Designing a nanobody against a nuclease A inhibitor-like protein

The target was a nuclease A inhibitor-like protein from Hymenobacteraceae, possibly a single domain of it.

Target sequence: MENTNASAFTNDLLQGLKQHSEGLYYLSETDAPFEVVHFPASQGQEPTNEELTDWAGKEAGEKVETVELRYFFRNMSKETAEMSEEEKAYAVRFQELQLFIEQHLQEAKVYRVGQRRITALVLGKPQTGGFAGLKTNLVET

Starting nanobody, numbered sequentially along the chain: QVQLQESGGGLVQAGGSLRLSCAASGNEFGIYVMGWYRQAPGKEREFVAAITYSGKSYYADSVKGRFTISRDNAKNTVYLQMNSLKPEDTAVYYCASIPPRYWGQGTQVTVSS

Computed backbone of the complex, before any changes:
């Protein structure tokens, strides 16, 4: 039996993920937007590789690599003296996205699924259980 | 959806001042870094200023020291105080999120010599 208050808290979380990621692109050899994802039925302490490959839309047996949230966003959230003021303001959007994730999702980390054409799942644990976060695609050679 | 409405433009003599306003309506959670861009006839739209939700501001070199961006989070409104205006500041000024996804219709600023 689902609690109406739990559904409202979940909707606010997913809306916040959408709002904080809106207009942002993960920069790689391709630039890709973020999609909000929610997997309420998963009950393990961590997602299994089988779950991650399925959620990423990849075939079973694809490589799965885990990286820290701060590492994943490192190049997009950094302000440097060489950057224009507009670039610095853009980087702040990534800083605020990362902060929102850390504040609302426990044990958030990034699962990179695949090789060269990678689907990245940024996932943490909402208070209501399961996993929630963001999905994007990137290309690395 | 976020809707942005600019106001406060007009005709002013060089050396004068104007204050632009941008009222945002819709989902307040989607407007954390806001800014102003401008576009003069025949030129590309260029960045002018941005402000974060906490009040940290960023300015294009061409306007530093003359323009001040501010915001009132309770009113969901961003302001651009433009002082010591020059004919080169003549443009349509647009309010936008950073990076720009939604634009208002713009407000014309014309600075006469």
């Amino acid at each position: 039996m689902e609690n109406t208050n739990a559904s409202a808290f979940t909707n606010d979380l997913l809306q916040g993920l959408k709002q904080h990621s809106e207009g942002l692109y993960y920069l790689s050899e391709t630039d890709a937007p973020f999609e909000v994802v929610h997997f309420p039925a998963s009950q393990g302490q961590e997602p299994t590789n089988e779950e991650l490959t399925d959620w990423a839309g990849k075939e079973a047996g694809e490589k799965v690599e885990t990286v820290e949230l701060r590492y994943f966003f490192r190049n997009m959230s950094k302000e440097t003296a060489e950057m224009s003021e507009e670039e610095k303001a853009y980087a702040v959007r990534f800083q605020e996205l990362q902060l929102f994730i850390e504040q609302h999702l426990q044990e958030a980390k990034v699962y990179r699924v695949g090789q060269r054409r990678i689907t990245a799942l940024v996932l943490g644990k909402p208070q209501t259980g399961g996993f929630a976060g963001l999905k994007t695609n990137l290309v690395e050679t | 959806q976020v809707q942005l409405q600019e106001s406060g433009g007009g005709l002013v003599q060089a050396g004068g001042s104007l204050r632009l306003s941008c009222a945002a309506s819709g989902n307040e959670f989607g407007i954390y870094v806001m800014g102003w861009y401008r576009q003069a006839p025949g030129k590309e739209r260029e960045f002018v200023a941005a402000i974060t939700y906490s009040g940290k501001s960023y300015y294009a070199d061409s306007v530093k020291g003359r323009f001040t961006i501010s915001r009132d989070n309770a009113k969901n409104t961003v302001y651009l105080q433009m002082n010591s205006l020059k004919p080169e500041d003549t443009a349509v000024y647009y309010c936008a999120s950073i990076p720009p996804r939604y634009w208002g219709q713009g407000t014309q600023v014309t600075v006469s010599s």

All structures and binding outcomes here were computed, not measured.

Trial 1. With F29->N, Y32->F, V33->I and Y58->E in place, the binder was predicted to fall far below the reference, the starting design. No reliable pose emerged. In CDR2, Y58 had hydrogen-bonded to target E79 and lain against E85, K88 and A89, so a glutamate there may have been repelled by the two acids.

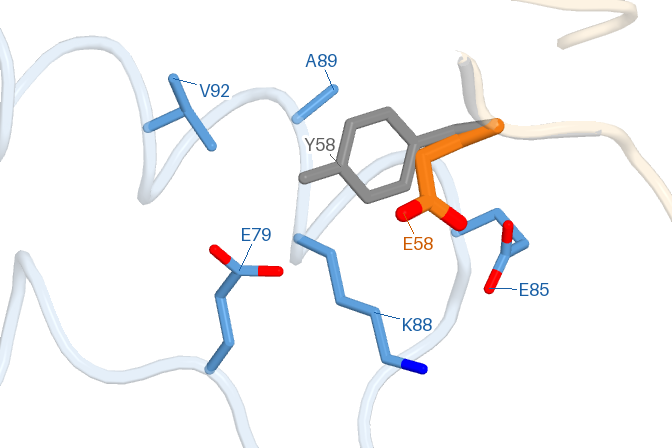
Binder Y58->E overlaid on the earlier pose near target E79, E85 and K88, with the old side chain gray, the new one orange and target residues blue. The close-ups each come from a single predicted structure, whose polar contacts are dashed; the text counts only contacts that most of the models share.

Trial 2. Edited by Y32->V alone, the binder was expected to bind about as strongly as the reference, which was kept. This CDR1 tyrosine had only grazed target Q19, H20 and E96, while valine rested against R93. The ring apparently contributed little here.

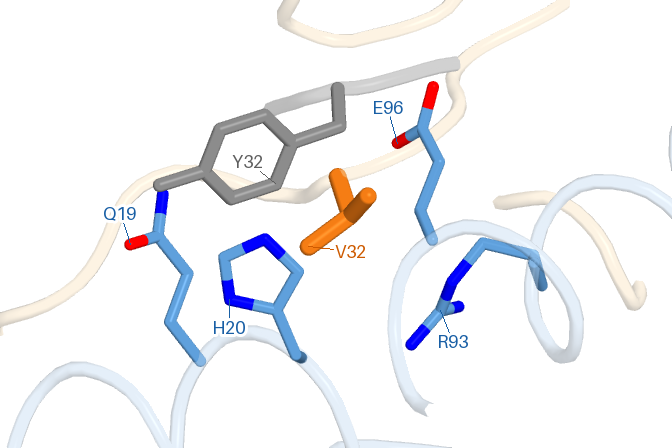
Y32->V among target Q19, H20, R93 and E96.

Trial 3. F29->Y, S54->L, Y58->F and P100->R gave a likely tighter binder, which became the reference. Three previously idle positions engaged: Y29 met target Q15 and Q19, L54 lay against E96, and R100 in CDR3 formed a salt bridge with E86. F58 gave up the hydrogen bond to target E79 but extended its packing to V92. The broader interface plausibly outweighed a few contacts lost elsewhere, though no single mutation could be credited.

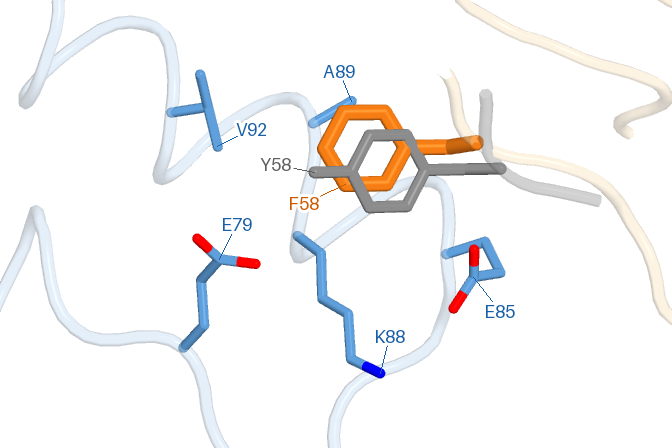
Y58->F beside target E79, E85, K88, A89 and V92.

Trial 4. With G30->P, Y53->L, L54->I and F58->R, the binder fell far short of the reference in prediction and had no dependable pose. Arginine replaced a ring that had covered target A89 and V92, and it may have suited that nonpolar patch poorly. Proline could also have strained CDR1.

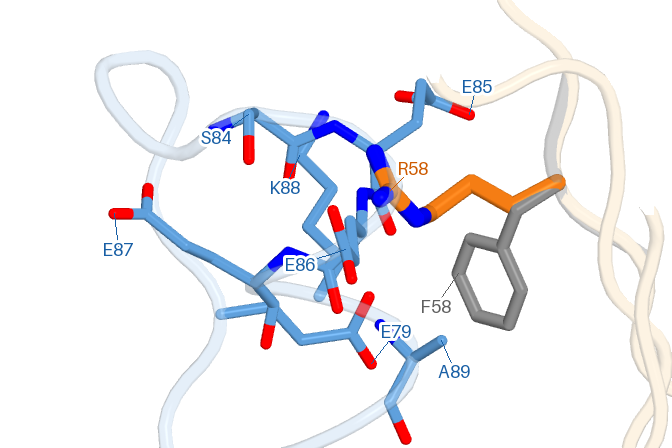
F58->R overlaid on the earlier pose near target E85, K88 and A89.

Trial 5. Given Y29->D, F58->W, I98->L and P99->L, the binder was expected to bind far less strongly, and it could not be placed with confidence. P99 had fitted against target G23 and Y90, and I98 had made a backbone hydrogen bond to R93. Losing the rigid proline may have unsettled both CDR3 contacts.

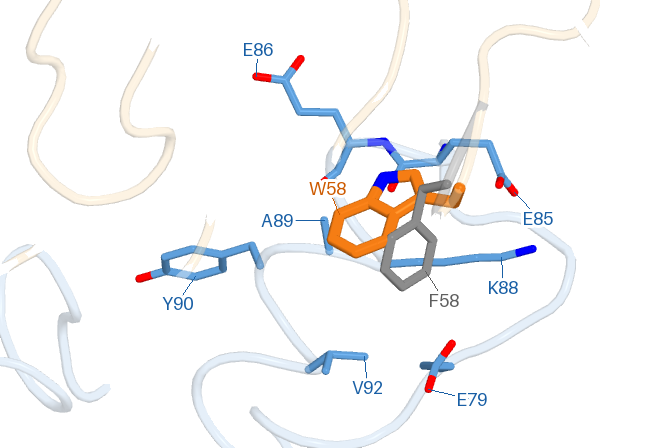
F58->W overlaid on the earlier pose near target E85, K88, A89 and V92.

Trial 6. Y53->W, L54->V, F58->W and I98->Y yielded a likely far looser binder with no convincing pose. Binder Y53 and L54 had both engaged target E96. Three of the mutations added bulk at existing contacts, so crowding was a possible cause.

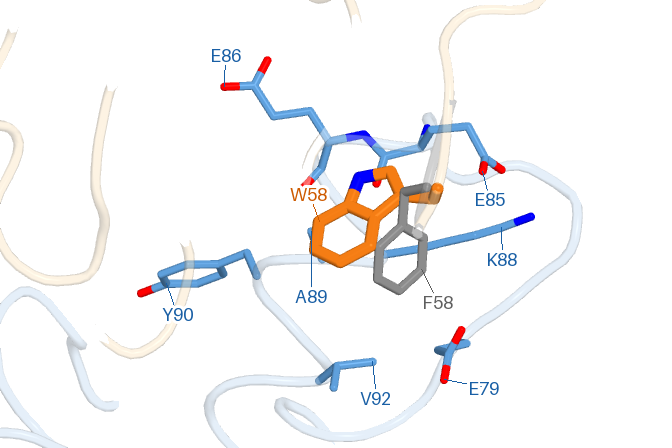
F58->W on the earlier pose, facing target K88, A89 and V92.

Trial 7. With Y32->V alone, the binder was predicted to outbind the reference and replaced it. Valine lost the tyrosine's hydrogen bond to target Q19 but still packed against Q19 and H20, and binder Y53 now reached H20 too. The smaller side chain may have let the loops settle closer. The mutation had been neutral in trial 2, so its value depended on the surrounding sequence.

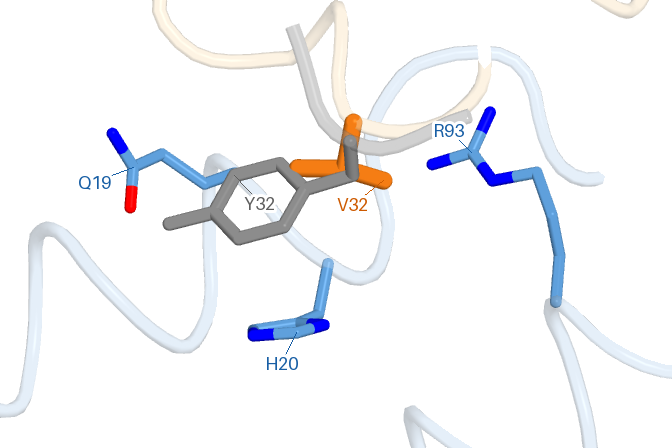
Y32->V near target Q19, H20 and R93.

Trial 8. Edited by Y29->K, G30->D, F58->V and Y59->F, the binder was expected to bind far more weakly, and its pose was uncertain. Valine was probably too short to cover the helical surface from target E85 to V92 as F58 had. Binder Y59 had bonded to target E85 through its backbone, which phenylalanine could in principle still do.

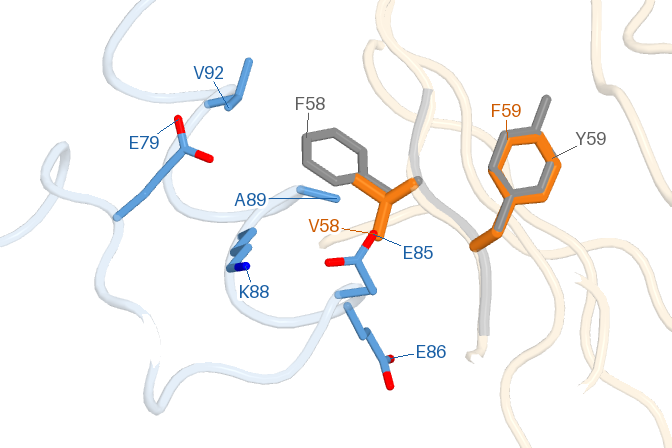
F58->V and Y59->F overlaid on the earlier pose near target E85, K88, A89 and V92.

Trial 9. E28->R, Y29->S, V33->D and R100->Y left the binder likely far looser than the reference, despite new salt bridges from R28 to target D12 and from D33 to target R93. D33 also sat near the like-charged target E96, S29 scarcely reached Q15 and Q19, and Y100 made a hydrogen bond to E86 in place of a salt bridge. These costs presumably outweighed the new charge pairs.

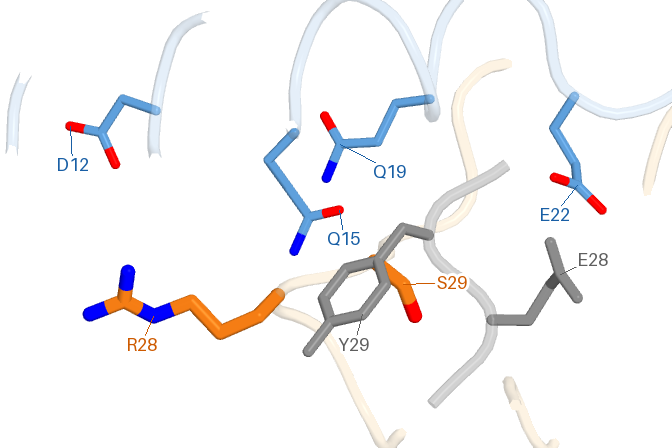
Y29->S and E28->R near target D12, Q15 and Q19.

Trial 10. With E28->V, F58->W, Y59->F and P99->L, the binder was predicted to underperform the reference badly, with no trustworthy pose. E28 had lacked a steady contact, so suspicion fell more on the bulkier ring at 58 and the loss of the proline beside target G23 and Y90.

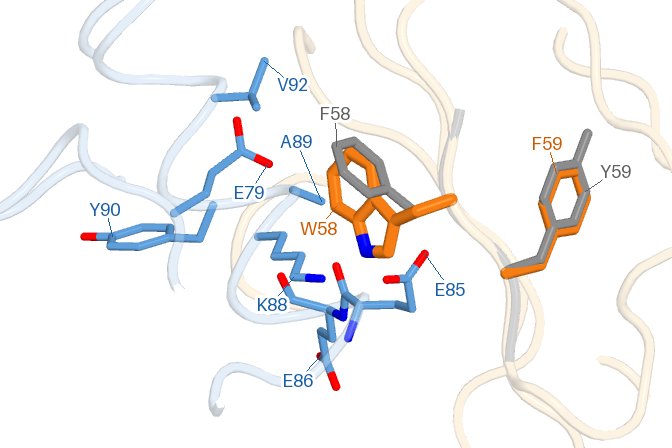
F58->W and Y59->F overlaid on the earlier pose near target E85, A89 and V92.

Trial 11. Once edited by E28->Y, Y29->S, F58->Q and P99->E, the binder was expected to bind far less strongly and lacked a settled pose. Polar side chains replaced three rings that had packed against the target, probably sacrificing close-fitting surface in all three CDRs.

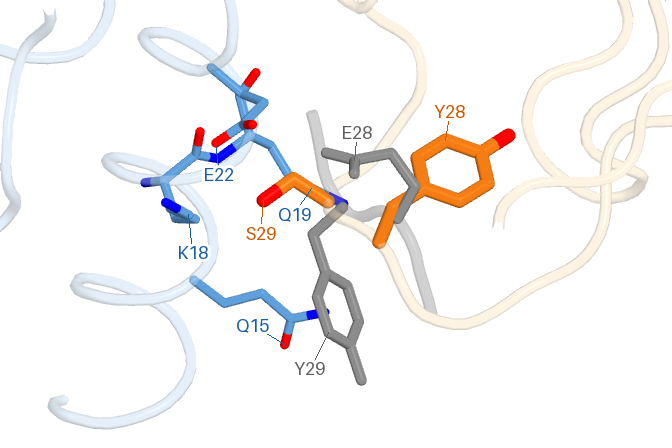
Y29->S and E28->Y overlaid on the earlier pose near target Q15, K18 and Q19.

Trial 12. V33->I, Y53->L, F58->P and P99->L produced a likely far looser binder, without a credible pose. Leucine may not have reproduced the packing of Y53 on target H20, and proline at 58 both removed an aromatic contact and risked distorting the strand.

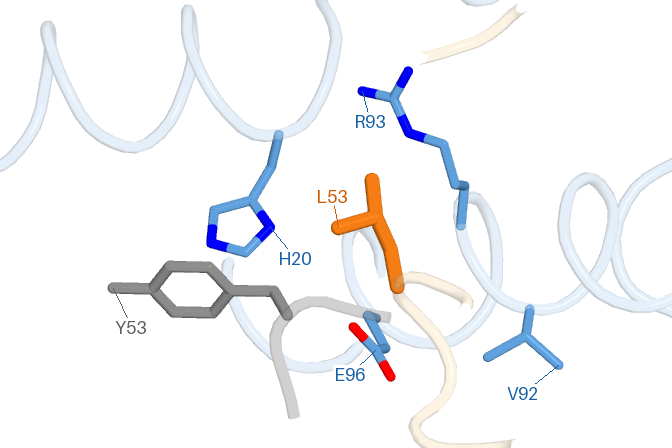
Y53->L overlaid on the earlier pose near target H20 and E96.

Trial 13. With E28->L, V32->S, I98->T and R101->W, the binder trailed the reference by a wide margin in prediction. S32 hydrogen-bonded to target Q19 and R93, and T98 touched Y90. However, W101 traded a salt bridge with target E22 for packing on Y25, and binder Y53 and Y59 lost their backbone bonds to target E96 and E85. The new polar contacts apparently could not compensate.

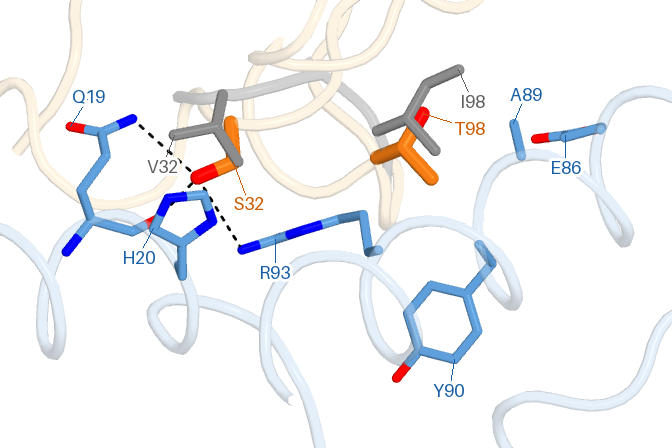
V32->S and I98->T near target Q19, Y90 and R93.

Trial 14. Given Y29->T, T52->Y, L54->A and R100->S, the binder was expected to bind far more weakly, and no clear pose was found. Serine could not retain the salt bridge to target E86, while tyrosine may have been too large where T52 had nestled against target V92 and E96.

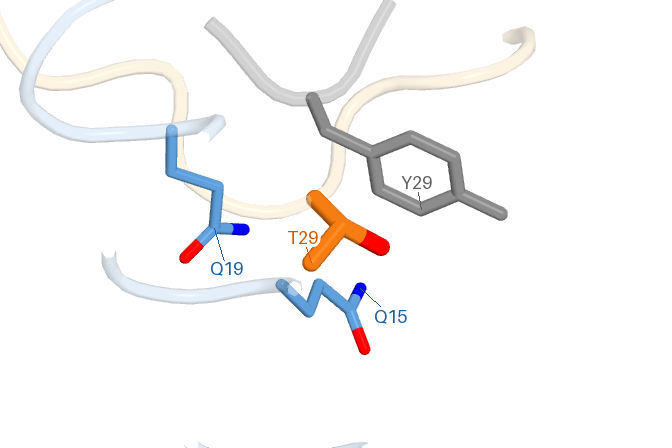
Y29->T overlaid on the earlier pose near target Q15 and Q19.

Trial 15. E28->T, V33->T, T52->S and K56->R gave a likely tighter binder, adopted as the reference. T33 still lay against target R93, S52 kept the hydrogen bond to E96, and R56 kept the salt bridge to E79, while T28 made no steady contact. Positions 52 and 56 lost their packing on target V92, and binder I98 regained A89. These contacts did not clearly explain the gain, though removing an acid may have helped against an acidic surface.

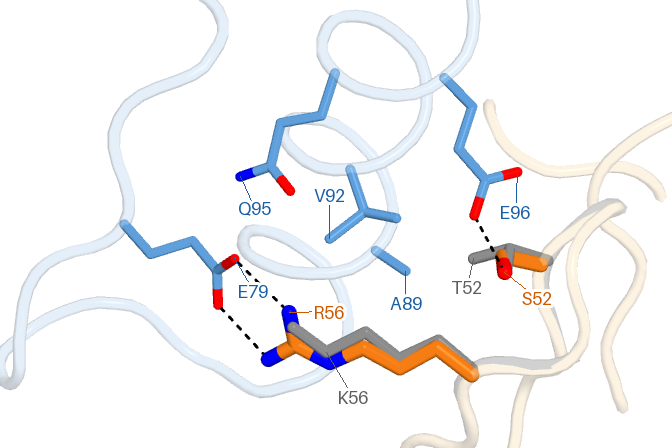
K56->R and T52->S near target E79, V92 and E96.

Trial 16. With Y29->N, G30->T, A50->N and L54->G, the binder was predicted to underperform the reference greatly and had no reliable pose. Y29 had spanned target Q15, K18 and Q19, and L54 had covered E96. Shrinking both probably removed useful packing.

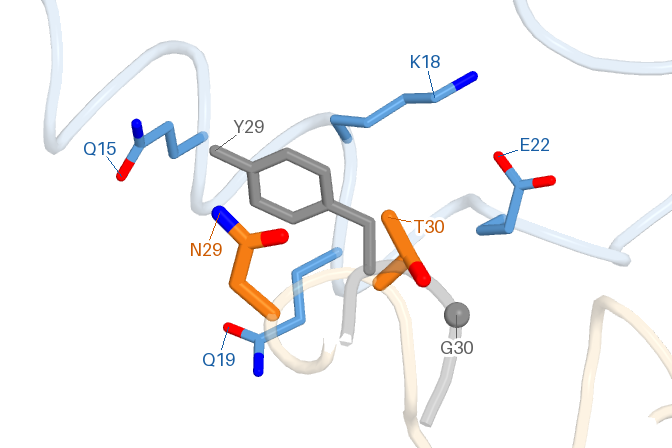
Y29->N and G30->T overlaid on the earlier pose near target Q15, K18 and Q19.

Trial 17. Edited by L54->D, Y59->M, R101->Y and Y102->L, the binder was expected to bind far less strongly. M59 kept the backbone bond to target E85, and Y101 lay against E22. D54, however, lost hold of target E96, plausibly through charge repulsion. Binder S52 also lost its bond to that glutamate, although T33 gained one, and Y53 left target H20.

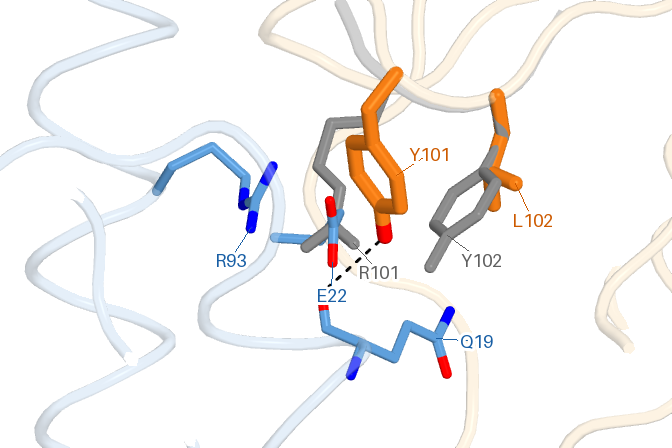
R101->Y and Y102->L near target Q19 and E22, with the earlier binder overlaid on the new pose.

Trial 18. T33->I alone made the binder likely looser, so the reference stayed. Both residues packed against target R93, and binder V32 even gained contact with H20, so the contacts did not explain the decline. Isoleucine may have been too bulky or too nonpolar for this site.

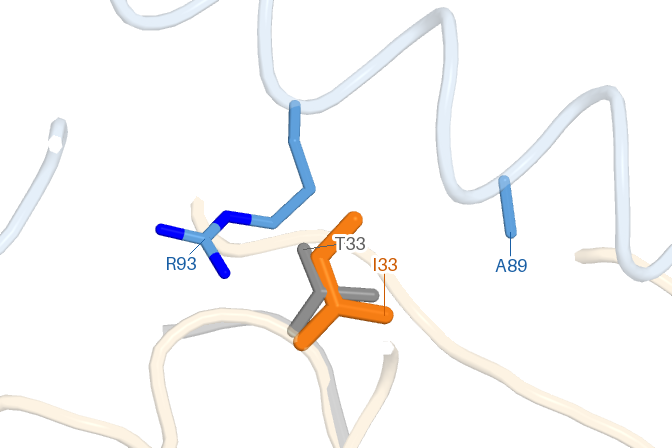
T33->I beside target A89 and R93.

The best design came from trial 15 and also carried the mutations of trials 3 and 7. It was predicted to bind far better than the starting nanobody, with a confidently modelled interface.

Final sequence: QVQLQESGGGLVQAGGSLRLSCAASGNTYGIVTMGWYRQAPGKEREFVAAISYLGRSFYADSVKGRFTISRDNAKNTVYLQMNSLKPEDTAVYYCASIPRRYWGQGTQVTVSS

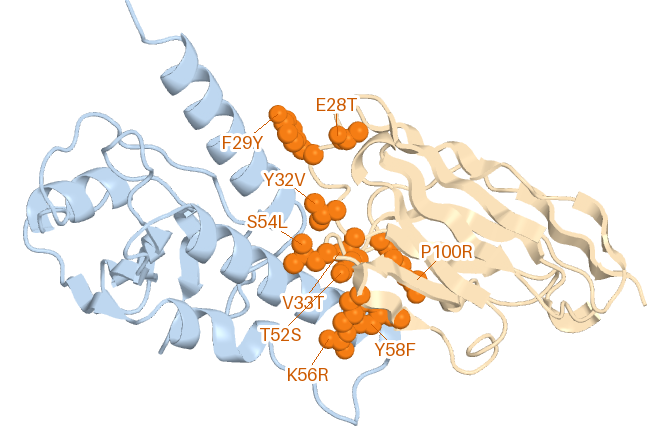
The final complex, with the target pale blue, the binder pale orange and side chains that differ from the start as orange spheres.

The predictions favored a binder that covered the target helix from E85 to E96 and met its acids with complementary groups. Binder F58 lay across target E85, K88, A89 and V92, while framework Y37 and F47 held the E85 and E86 end. Arginines at binder 56 and 100 paired with target E79 and E86. A small hydroxyl side chain at 52, with the backbones of Y53 and L54, bonded to target E96, and I98 and P99 fitted against target A89, R93, G23 and Y90. On the helix bearing target Q15 to H20, the models favored tyrosines at binder 29 and 53 and a compact valine at 32, with threonine at 33 facing target R93.

The predictions argued against isoleucine at binder 33 and, less directly, against acids near target E96, smaller side chains at 29, loss of P99, and every residue tried at 58 other than phenylalanine or tyrosine. Only the effects of Y32->V and T33->I were isolated, so the other preferences remained inferences from grouped mutations.